Researcher: The target is phosphoglycolate phosphatase from Nitrosomonadales.

Target sequence: MSNIKNIKGIFFDLDGTLFDTAPELAEAVNQMLVDLNFEELDPLDIKNFIGRGADNLIRKSISLASQSSPEPFFDEGKILFQKHYILNAGLSKPYHDAEDTLKALKIKNIYLGCVTNKPKIFTDKILSQSGLSVLMDIVISGDSLEKMKPDPLQINHGCEALSLKPNQVIMVGDSSNDIEAGYAAGTFVVTVPYGYHHGDSIDSPKVDLAIKNLSELTQVVN

Starting minibinder: MEELSEENKAFLEVFKAIVKSASGSGRGRKDRRSDRRSSEERERAADFLERRIEEEPDASFESLWKLLEKNLSPDELDEFRKAWNNFLDQI

Backbone model:
Amino acid sequence: MSNIKNIKGIFFDLDGTLFDTAPELAEAVNQMLVDLNFEELDPLDIKNFIGRGADNLIRKSISLASQSSPEPFFDEGKILFQKHYILNAGLSKPYHDAEDTLKALKIKNIYLGCVTNKPKIFTDKILSQSGLSVLMDIVISGDSLEKMKPDPLQINHGCEALSLKPNQVIMVGDSSNDIEAGYAAGTFVVTVPYGYHHGDSIDSPKVDLAIKNLSELTQVVN
Amino acid sequence: MEELSEENKAFLEVFKAIVKSASGSGRGRKDRRSDRRSSEERERAADFLERRIEEEPDASFESLWKLLEKNLSPDELDEFRKAWNNFLDQI
């Protein structure tokens, strides 16, 4: 049984926690591949390459599509991927239970925050286009402060801005960056299994609870 | 005056946002006065980029990178690259 109690706020990671950004990334990859004169890949194959940085995503995708070394194409491919990623910004959808969970938590008078390493320009667009922006009490992006996750600065800033103690807050995320930031800030740490783990184990003694769906949070905060 | 394409508007907005936001990434601990001047310089750089893009309405993403490389100081360009690469590393 978890020791999570007296919660007044929940901070969420964006990519892989509130939003499934794999389709957006797969679209940018496939647009890059077509520009390089390769056939598109199955988005599920591209999804397997997400979570280890854009260079890895680009190399693995080109290698699979070309059936050869990606290196002759990598420099041009990186330019094309970045172009298409910018053009596709905001196309990602929330996970199916994200909106209803956030609304239920607001009814319970829980402060809601988004704490992401994603730049503000992209974060604002995805939150606005999905309609989730109005549910957030605070949004802290990767370029909002001097440091981003795994550093606790963003979380500490959010706590101060909302007049919350860290032990009244849950940090919810899908990666080791979220676990480390939450733990260092002194929040409770909750993980989701459906995100992009980046090869790191999220089975850690720093995690207070692993949930399968965001909707479980409404039972956690009582 | 030619109207920018929707693609070039998107590129410009992203580049301006990243140029303006680069002030805190791994710099600024040595000189507090440079923080104010650096912010003003980044605003001028963002305005300069906007003007140059308006003069070349068919500018590509690659040409915008080259424009940044030619018009930012080495320190500004380094901060911009760090901010952008830090984001790309999260993908």

Modeller: Every structure and outcome here is a computed prediction, not an experimental measurement.

Researcher: What happens with tyrosine in place of the binder's Phe11, lysine in place of Glu62 and tyrosine in place of Asp89?

Modeller: Predicted binding is weaker. Phe11 originally rests on the target's Ile86 and Leu87, Glu62 on its Ile79, and Asp89 grazes its Gly53. The variant has no reliable placement, so its contacts cannot identify the cause. The starting design remains our template, the best so far.

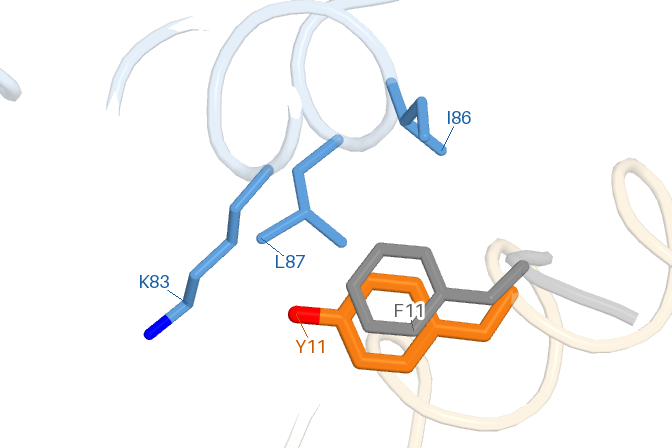
Tyrosine in place of Phe11 near target Lys83, Ile86 and Leu87, with old side chains gray, new ones orange and target residues blue. Here and below, any dashes link polar atoms that lie close in one sampled model; the text follows the consensus of the predictions, so the two can differ.

Researcher: And leucine in place of Val14, alanine in place of Trp84 and methionine in place of Phe87?

Modeller: The modelled interface deteriorates, leaving the binding position uncertain. All three original residues touch the target's Phe122, and Trp84 also hydrogen-bonds to its Gln82. Alanine offers neither that bond nor the ring's broad surface, a plausible but unisolated cause.

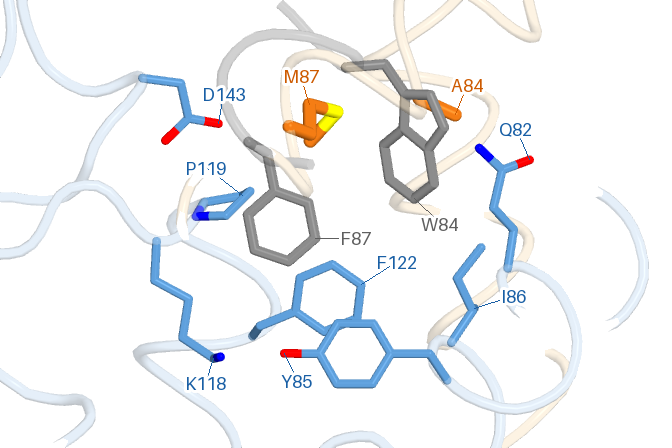
Methionine at 87 and alanine at 84, with target Gln82, Tyr85, Ile86 and Phe122.

Researcher: What about phenylalanine in place of Ala10, asparagine in place of Trp65 and tyrosine in place of Gln90?

Modeller: Predicted binding is essentially unchanged. The binder shifts, and Phe10 settles against the target's Ile86 and Ala89, while Asn65 loses a faint contact. Tyr90 exchanges hydrogen bonds to the target's Asn117 and Asn177 for one to Asp15. Gains may offset losses, and the template stays.

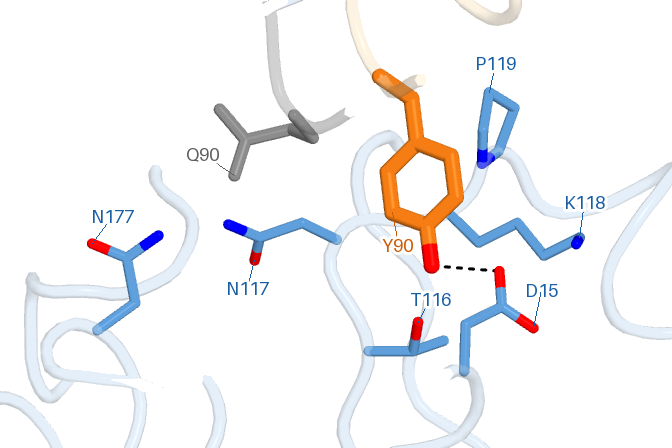
Tyrosine in place of Gln90, with target Asp15, Asn117, Lys118 and Pro119.

Researcher: Aspartate in place of Glu7, with arginine in place of both Glu62 and Asp89?

Modeller: This is predicted to destabilize the complex, and no dependable arrangement emerges. Glu7 had touched the target's Leu87. As in the first variant, the acids at 62 and 89 are both gone, so one may matter, though that is only an inference.

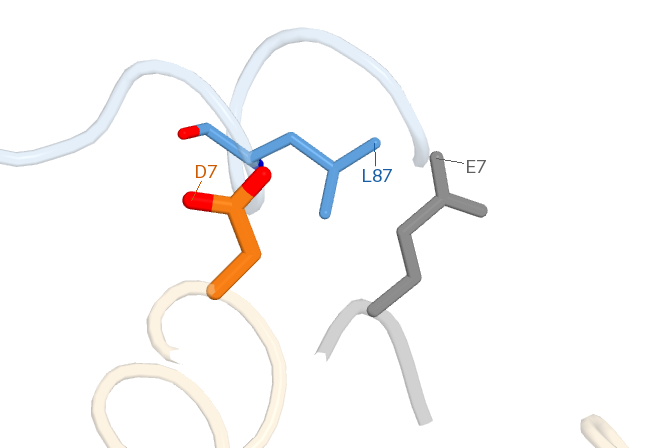
Aspartate in place of Glu7 beside target Leu87, overlaid on the template's pose.

Researcher: Methionine in place of Leu88, alone?

Modeller: Predicted binding is reduced, and the docking becomes uncertain. Leu88 sits against the target's Ala54 and Gln82, with a backbone hydrogen bond to Ala54. Methionine is also hydrophobic, so its flexible, unbranched shape may be what suits this spot poorly.

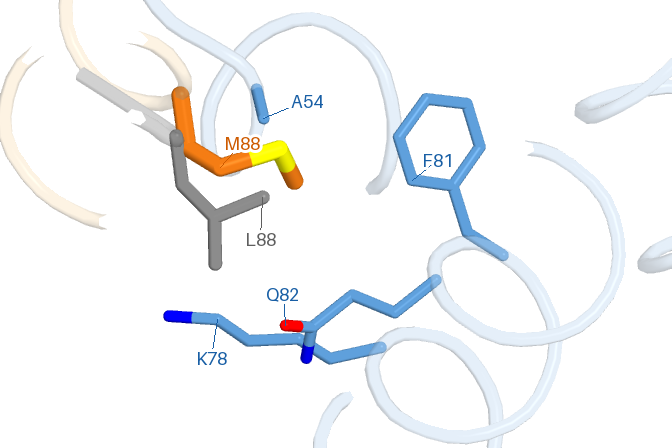
Methionine in place of Leu88, with target Ala54, Lys78, Phe81 and Gln82.

Researcher: Leucine in place of Phe87, phenylalanine in place of Leu88 and leucine in place of Ile91?

Modeller: Predicted binding is much stronger, and this becomes the template. The binder repositions. Its smaller Leu87 keeps the target's Pro119 and Phe122 but releases Tyr85 and Lys118. Phe88 leaves Ala54 to lie on the target's Gln82, Tyr85 and Ile86, and Leu91 adds Tyr85 to isoleucine's contacts. The binder's Glu62 gains a salt bridge to target Lys83, and its Asn85 a hydrogen bond to Gln82. Moving the ring along the helix probably fits this hydrophobic surface better, but the credit is shared.

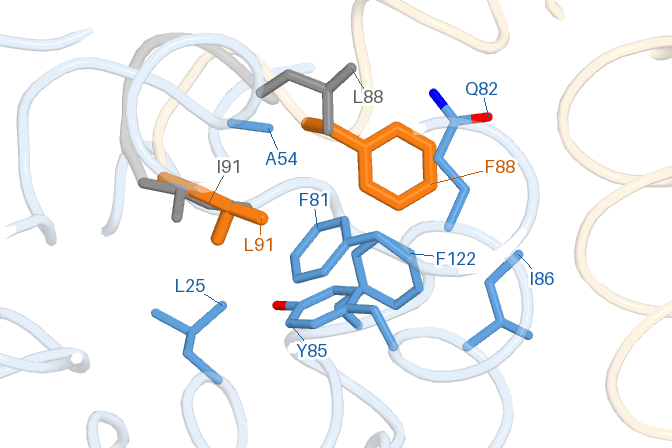
Leucine at 91 and phenylalanine at 88, with target Ala54, Phe81, Gln82, Tyr85 and Ile86.

Researcher: How does tyrosine in place of Arg27 fare?

Modeller: Predicted binding holds level. This loop arginine only brushes the target's Glu146, and tyrosine makes no lasting contact, so little seems at stake. It is not retained.

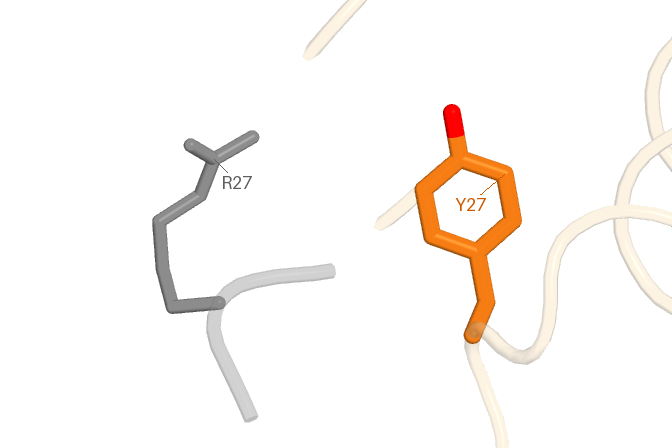
Tyrosine in place of Arg27, with the old binder overlaid on the new pose and no target residue close enough to draw.

Researcher: Asparagine in place of Arg29, leucine in place of Phe88 and phenylalanine in place of Leu91?

Modeller: The modelled interface deteriorates sharply, with no trustworthy placement. Arg29 had no regular partner, so suspicion falls on the others. Removing the ring at 88 may weaken packing on the target's Tyr85 and Ile86, while a ring at 91 may crowd its Ala54 and Phe81.

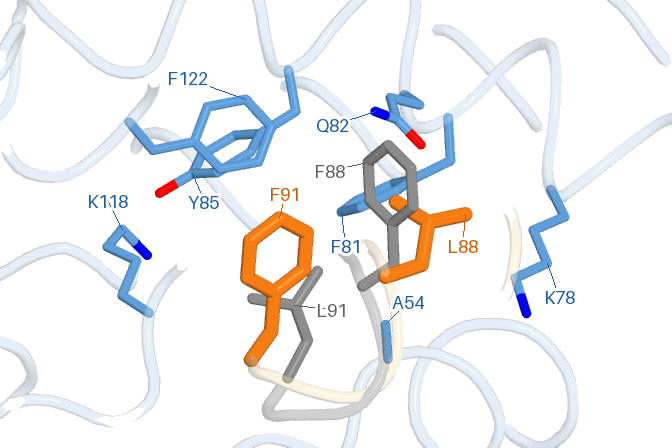
Phenylalanine at 91 and leucine at 88, with target Ala54, Phe81, Gln82 and Tyr85.

Researcher: Glutamine in place of Asn85, serine in place of Gln90 and valine in place of Leu91?

Modeller: Predicted binding barely moves, so the template stands. Gln85 keeps the hydrogen bond to target Gln82 and adds one to Lys78. Ser90 still touches the target's Asn117. Val91 preserves leucine's packing while its backbone bond moves from target Gly51 to Gly53, suggesting that a smaller aliphatic residue can serve.

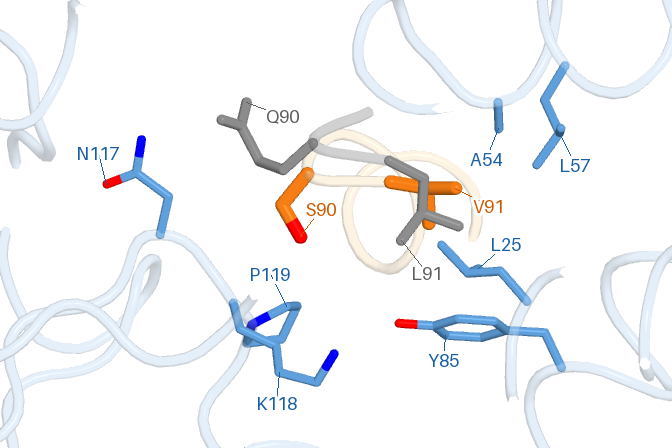
Valine at 91 and serine at 90, with target Leu25, Ala54, Tyr85 and Asn117.

Researcher: Glutamate in place of Arg27, asparagine in place of Leu87 and lysine in place of Leu91?

Modeller: Predicted binding is far weaker, and the binder finds no convincing position. Leu87 had covered the target's Pro119 and Phe122, and Leu91 its Leu25, Ala54, Phe81 and Tyr85. Polar replacements probably suit these surfaces badly, since burying them costs favorable interactions with water.

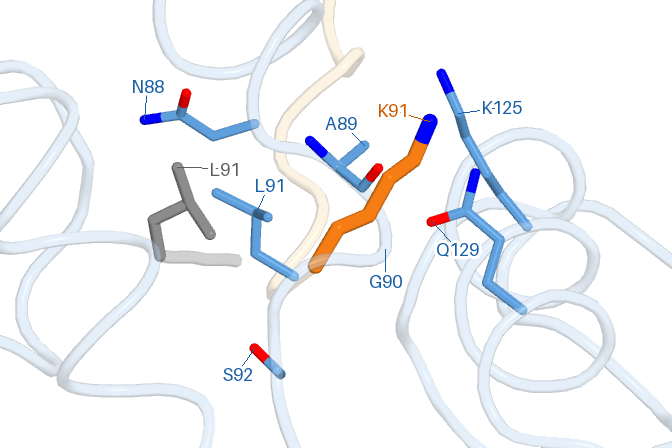
Lysine in place of Leu91, overlaid on the template's pose, with target Ala89, Gly90, Leu91 and Lys125.

Researcher: Phenylalanine in place of Glu13, tyrosine in place of Asn85 and lysine in place of Leu91?

Modeller: These are predicted to destabilize the complex severely, again without a reliable structure. Glu13 only skimmed the target's Ile121, while Asn85 bonded to its Gln82. Lys91 recurs in both large losses just discussed, which implicates it without isolating it.

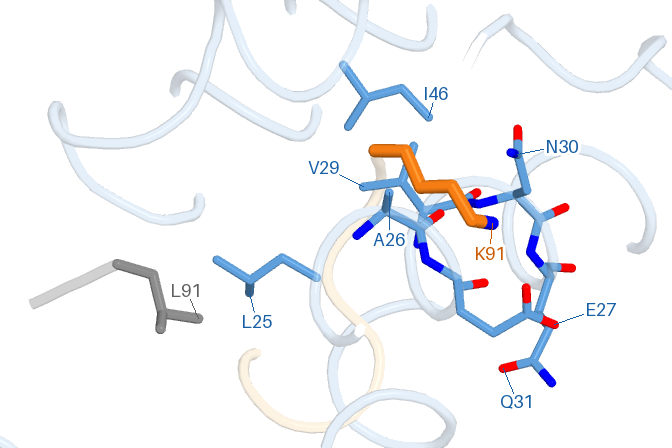
Lysine in place of Leu91, overlaid on the template's pose, with target Leu25, Ala26 and Val29.

Researcher: What about tyrosine in place of Phe11 by itself?

Modeller: The modelled interface improves, giving a new template. Tyrosine touches the same target residues as phenylalanine, Lys83, Ile86 and Leu87, so local contacts don't explain the gain. Elsewhere, the binder's Phe88 reaches target Phe122, and its Asp89 forms a backbone bond with Ala54 while nearing the like-charged Asp55. Leu91 loses its contact with Leu25 and its bond to Gly51, and Gln90 leaves Asn117. The first variant also contained Tyr11, so its loss probably reflects the accompanying substitutions or the older template.

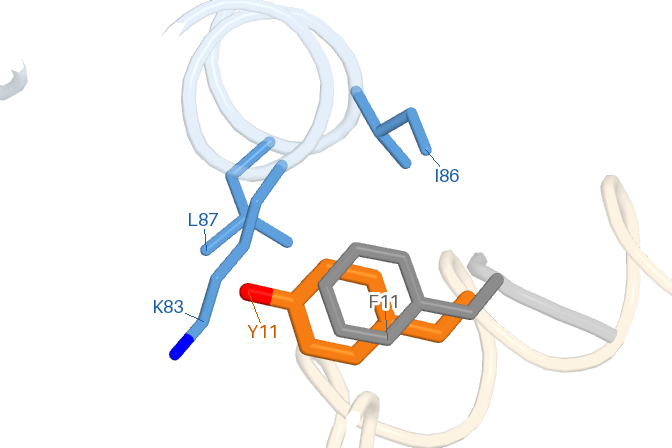
Tyrosine in place of Phe11, with target Lys83, Ile86 and Leu87.

Researcher: Phenylalanine in place of Ile53, aspartate in place of Asn85 and methionine in place of Gln90?

Modeller: Predicted binding is improved, and all three carry forward. Position 53 stays off the interface. Asp85 keeps the hydrogen bond to target Gln82, though it stops packing on Lys78. Met90 moves from glutamine's partner, target Met148, to Pro119 and Asp143. Nonpolar contact with proline may help, but is not isolated. The gain comes despite lost backbone bonds to target Ala54 and Leu91 leaving Phe81.

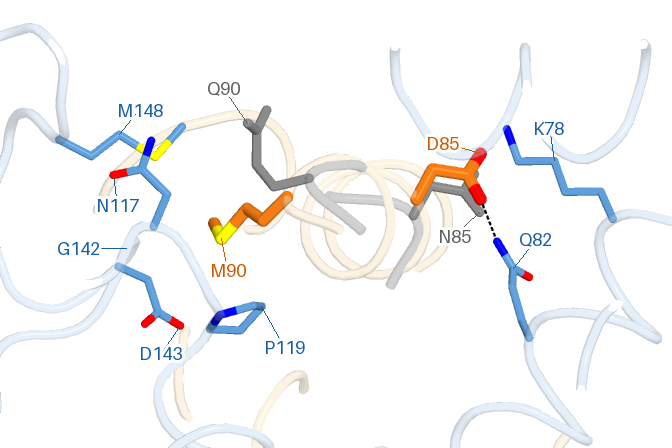
Methionine at 90 and aspartate at 85, with target Lys78, Gln82, Pro119 and Asp143.

Researcher: Proline in place of Glu6, glutamate in place of Arg33 and glutamate in place of Lys82?

Modeller: Predicted binding is about the same. None of these binder positions steadily touches the target, before or after. Asp85 loses its bond to target Gln82, suggesting that bond is dispensable. The template is kept.

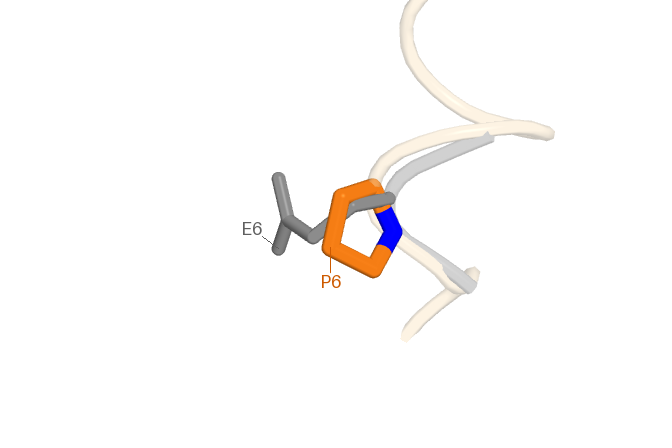
Proline in place of Glu6, with no target residue close enough to draw.

Researcher: Lysine in place of Glu2?

Modeller: The modelled interface is no better or worse. Neither residue engages the target, which probably explains why reversing the charge matters so little. Glu2 stays.

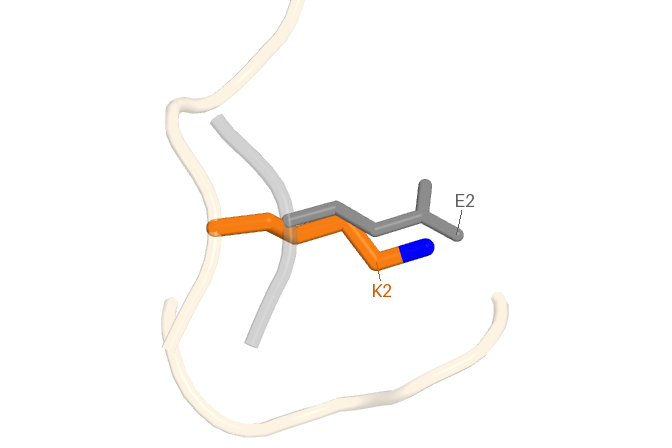
Lysine in place of Glu2, with no target residue near enough to show.

Researcher: Aspartate in place of Glu7, alone?

Modeller: Predicted binding is unchanged, so it is not adopted. The shorter acid still touches the target's Leu87. That points toward the arginines in the earlier Asp7 variant, although the template has since changed.

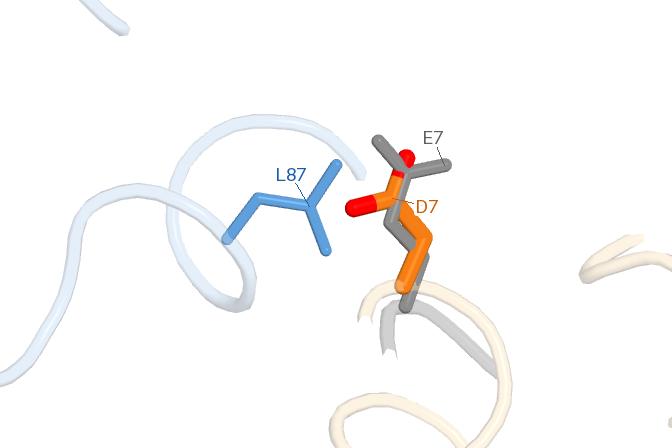
Aspartate in place of Glu7, with target Leu87.

Researcher: Which design comes out best?

Modeller: The one carrying Tyr11, Phe53, Asp85, Leu87, Phe88, Met90 and Leu91. Its predicted binding is far stronger than the starting design's, with a confidently modelled interface.

Final sequence: MEELSEENKAYLEVFKAIVKSASGSGRGRKDRRSDRRSSEERERAADFLERRFEEEPDASFESLWKLLEKNLSPDELDEFRKAWDNLFDML

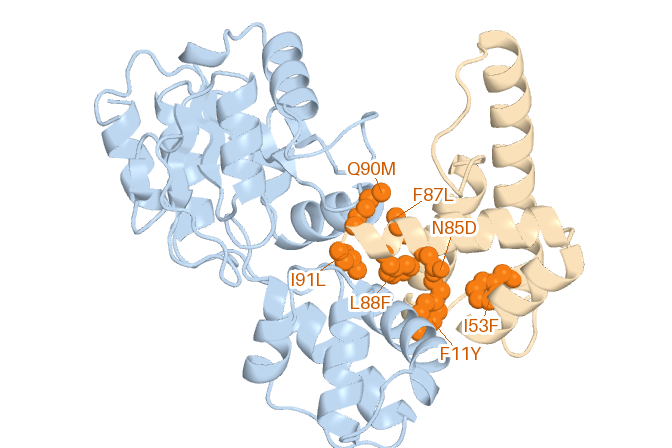
The final complex, with the target pale blue, the binder pale orange and side chains differing from the start as orange spheres.

Researcher: What does this target want from a binder?

Modeller: The predictions favor hydrophobic coverage of its Tyr85, Ile86, Leu87, Pro119 and Phe122. On the binder's last helix, that means an aromatic ring at 88, leucine at 87 and possibly methionine at 90, followed by leucine or valine at 91. Trp84 contributes packing and a hydrogen bond to target Gln82. On the first helix, tyrosine is preferred at 11, and Val14 covers the target's Ile86, Ile121 and Phe122. Phe61 rests on the target's Ile79 and Lys83, with Glu62 supplying a complementary charge.

The predictions argue against polar residues at 87 and 91, shrinking Trp84 and positive charge at 62, though each comes from combined substitutions. Methionine at 88 is disfavored on its own in the starting design. Substitutions confined to positions away from the interface bring no predicted gain.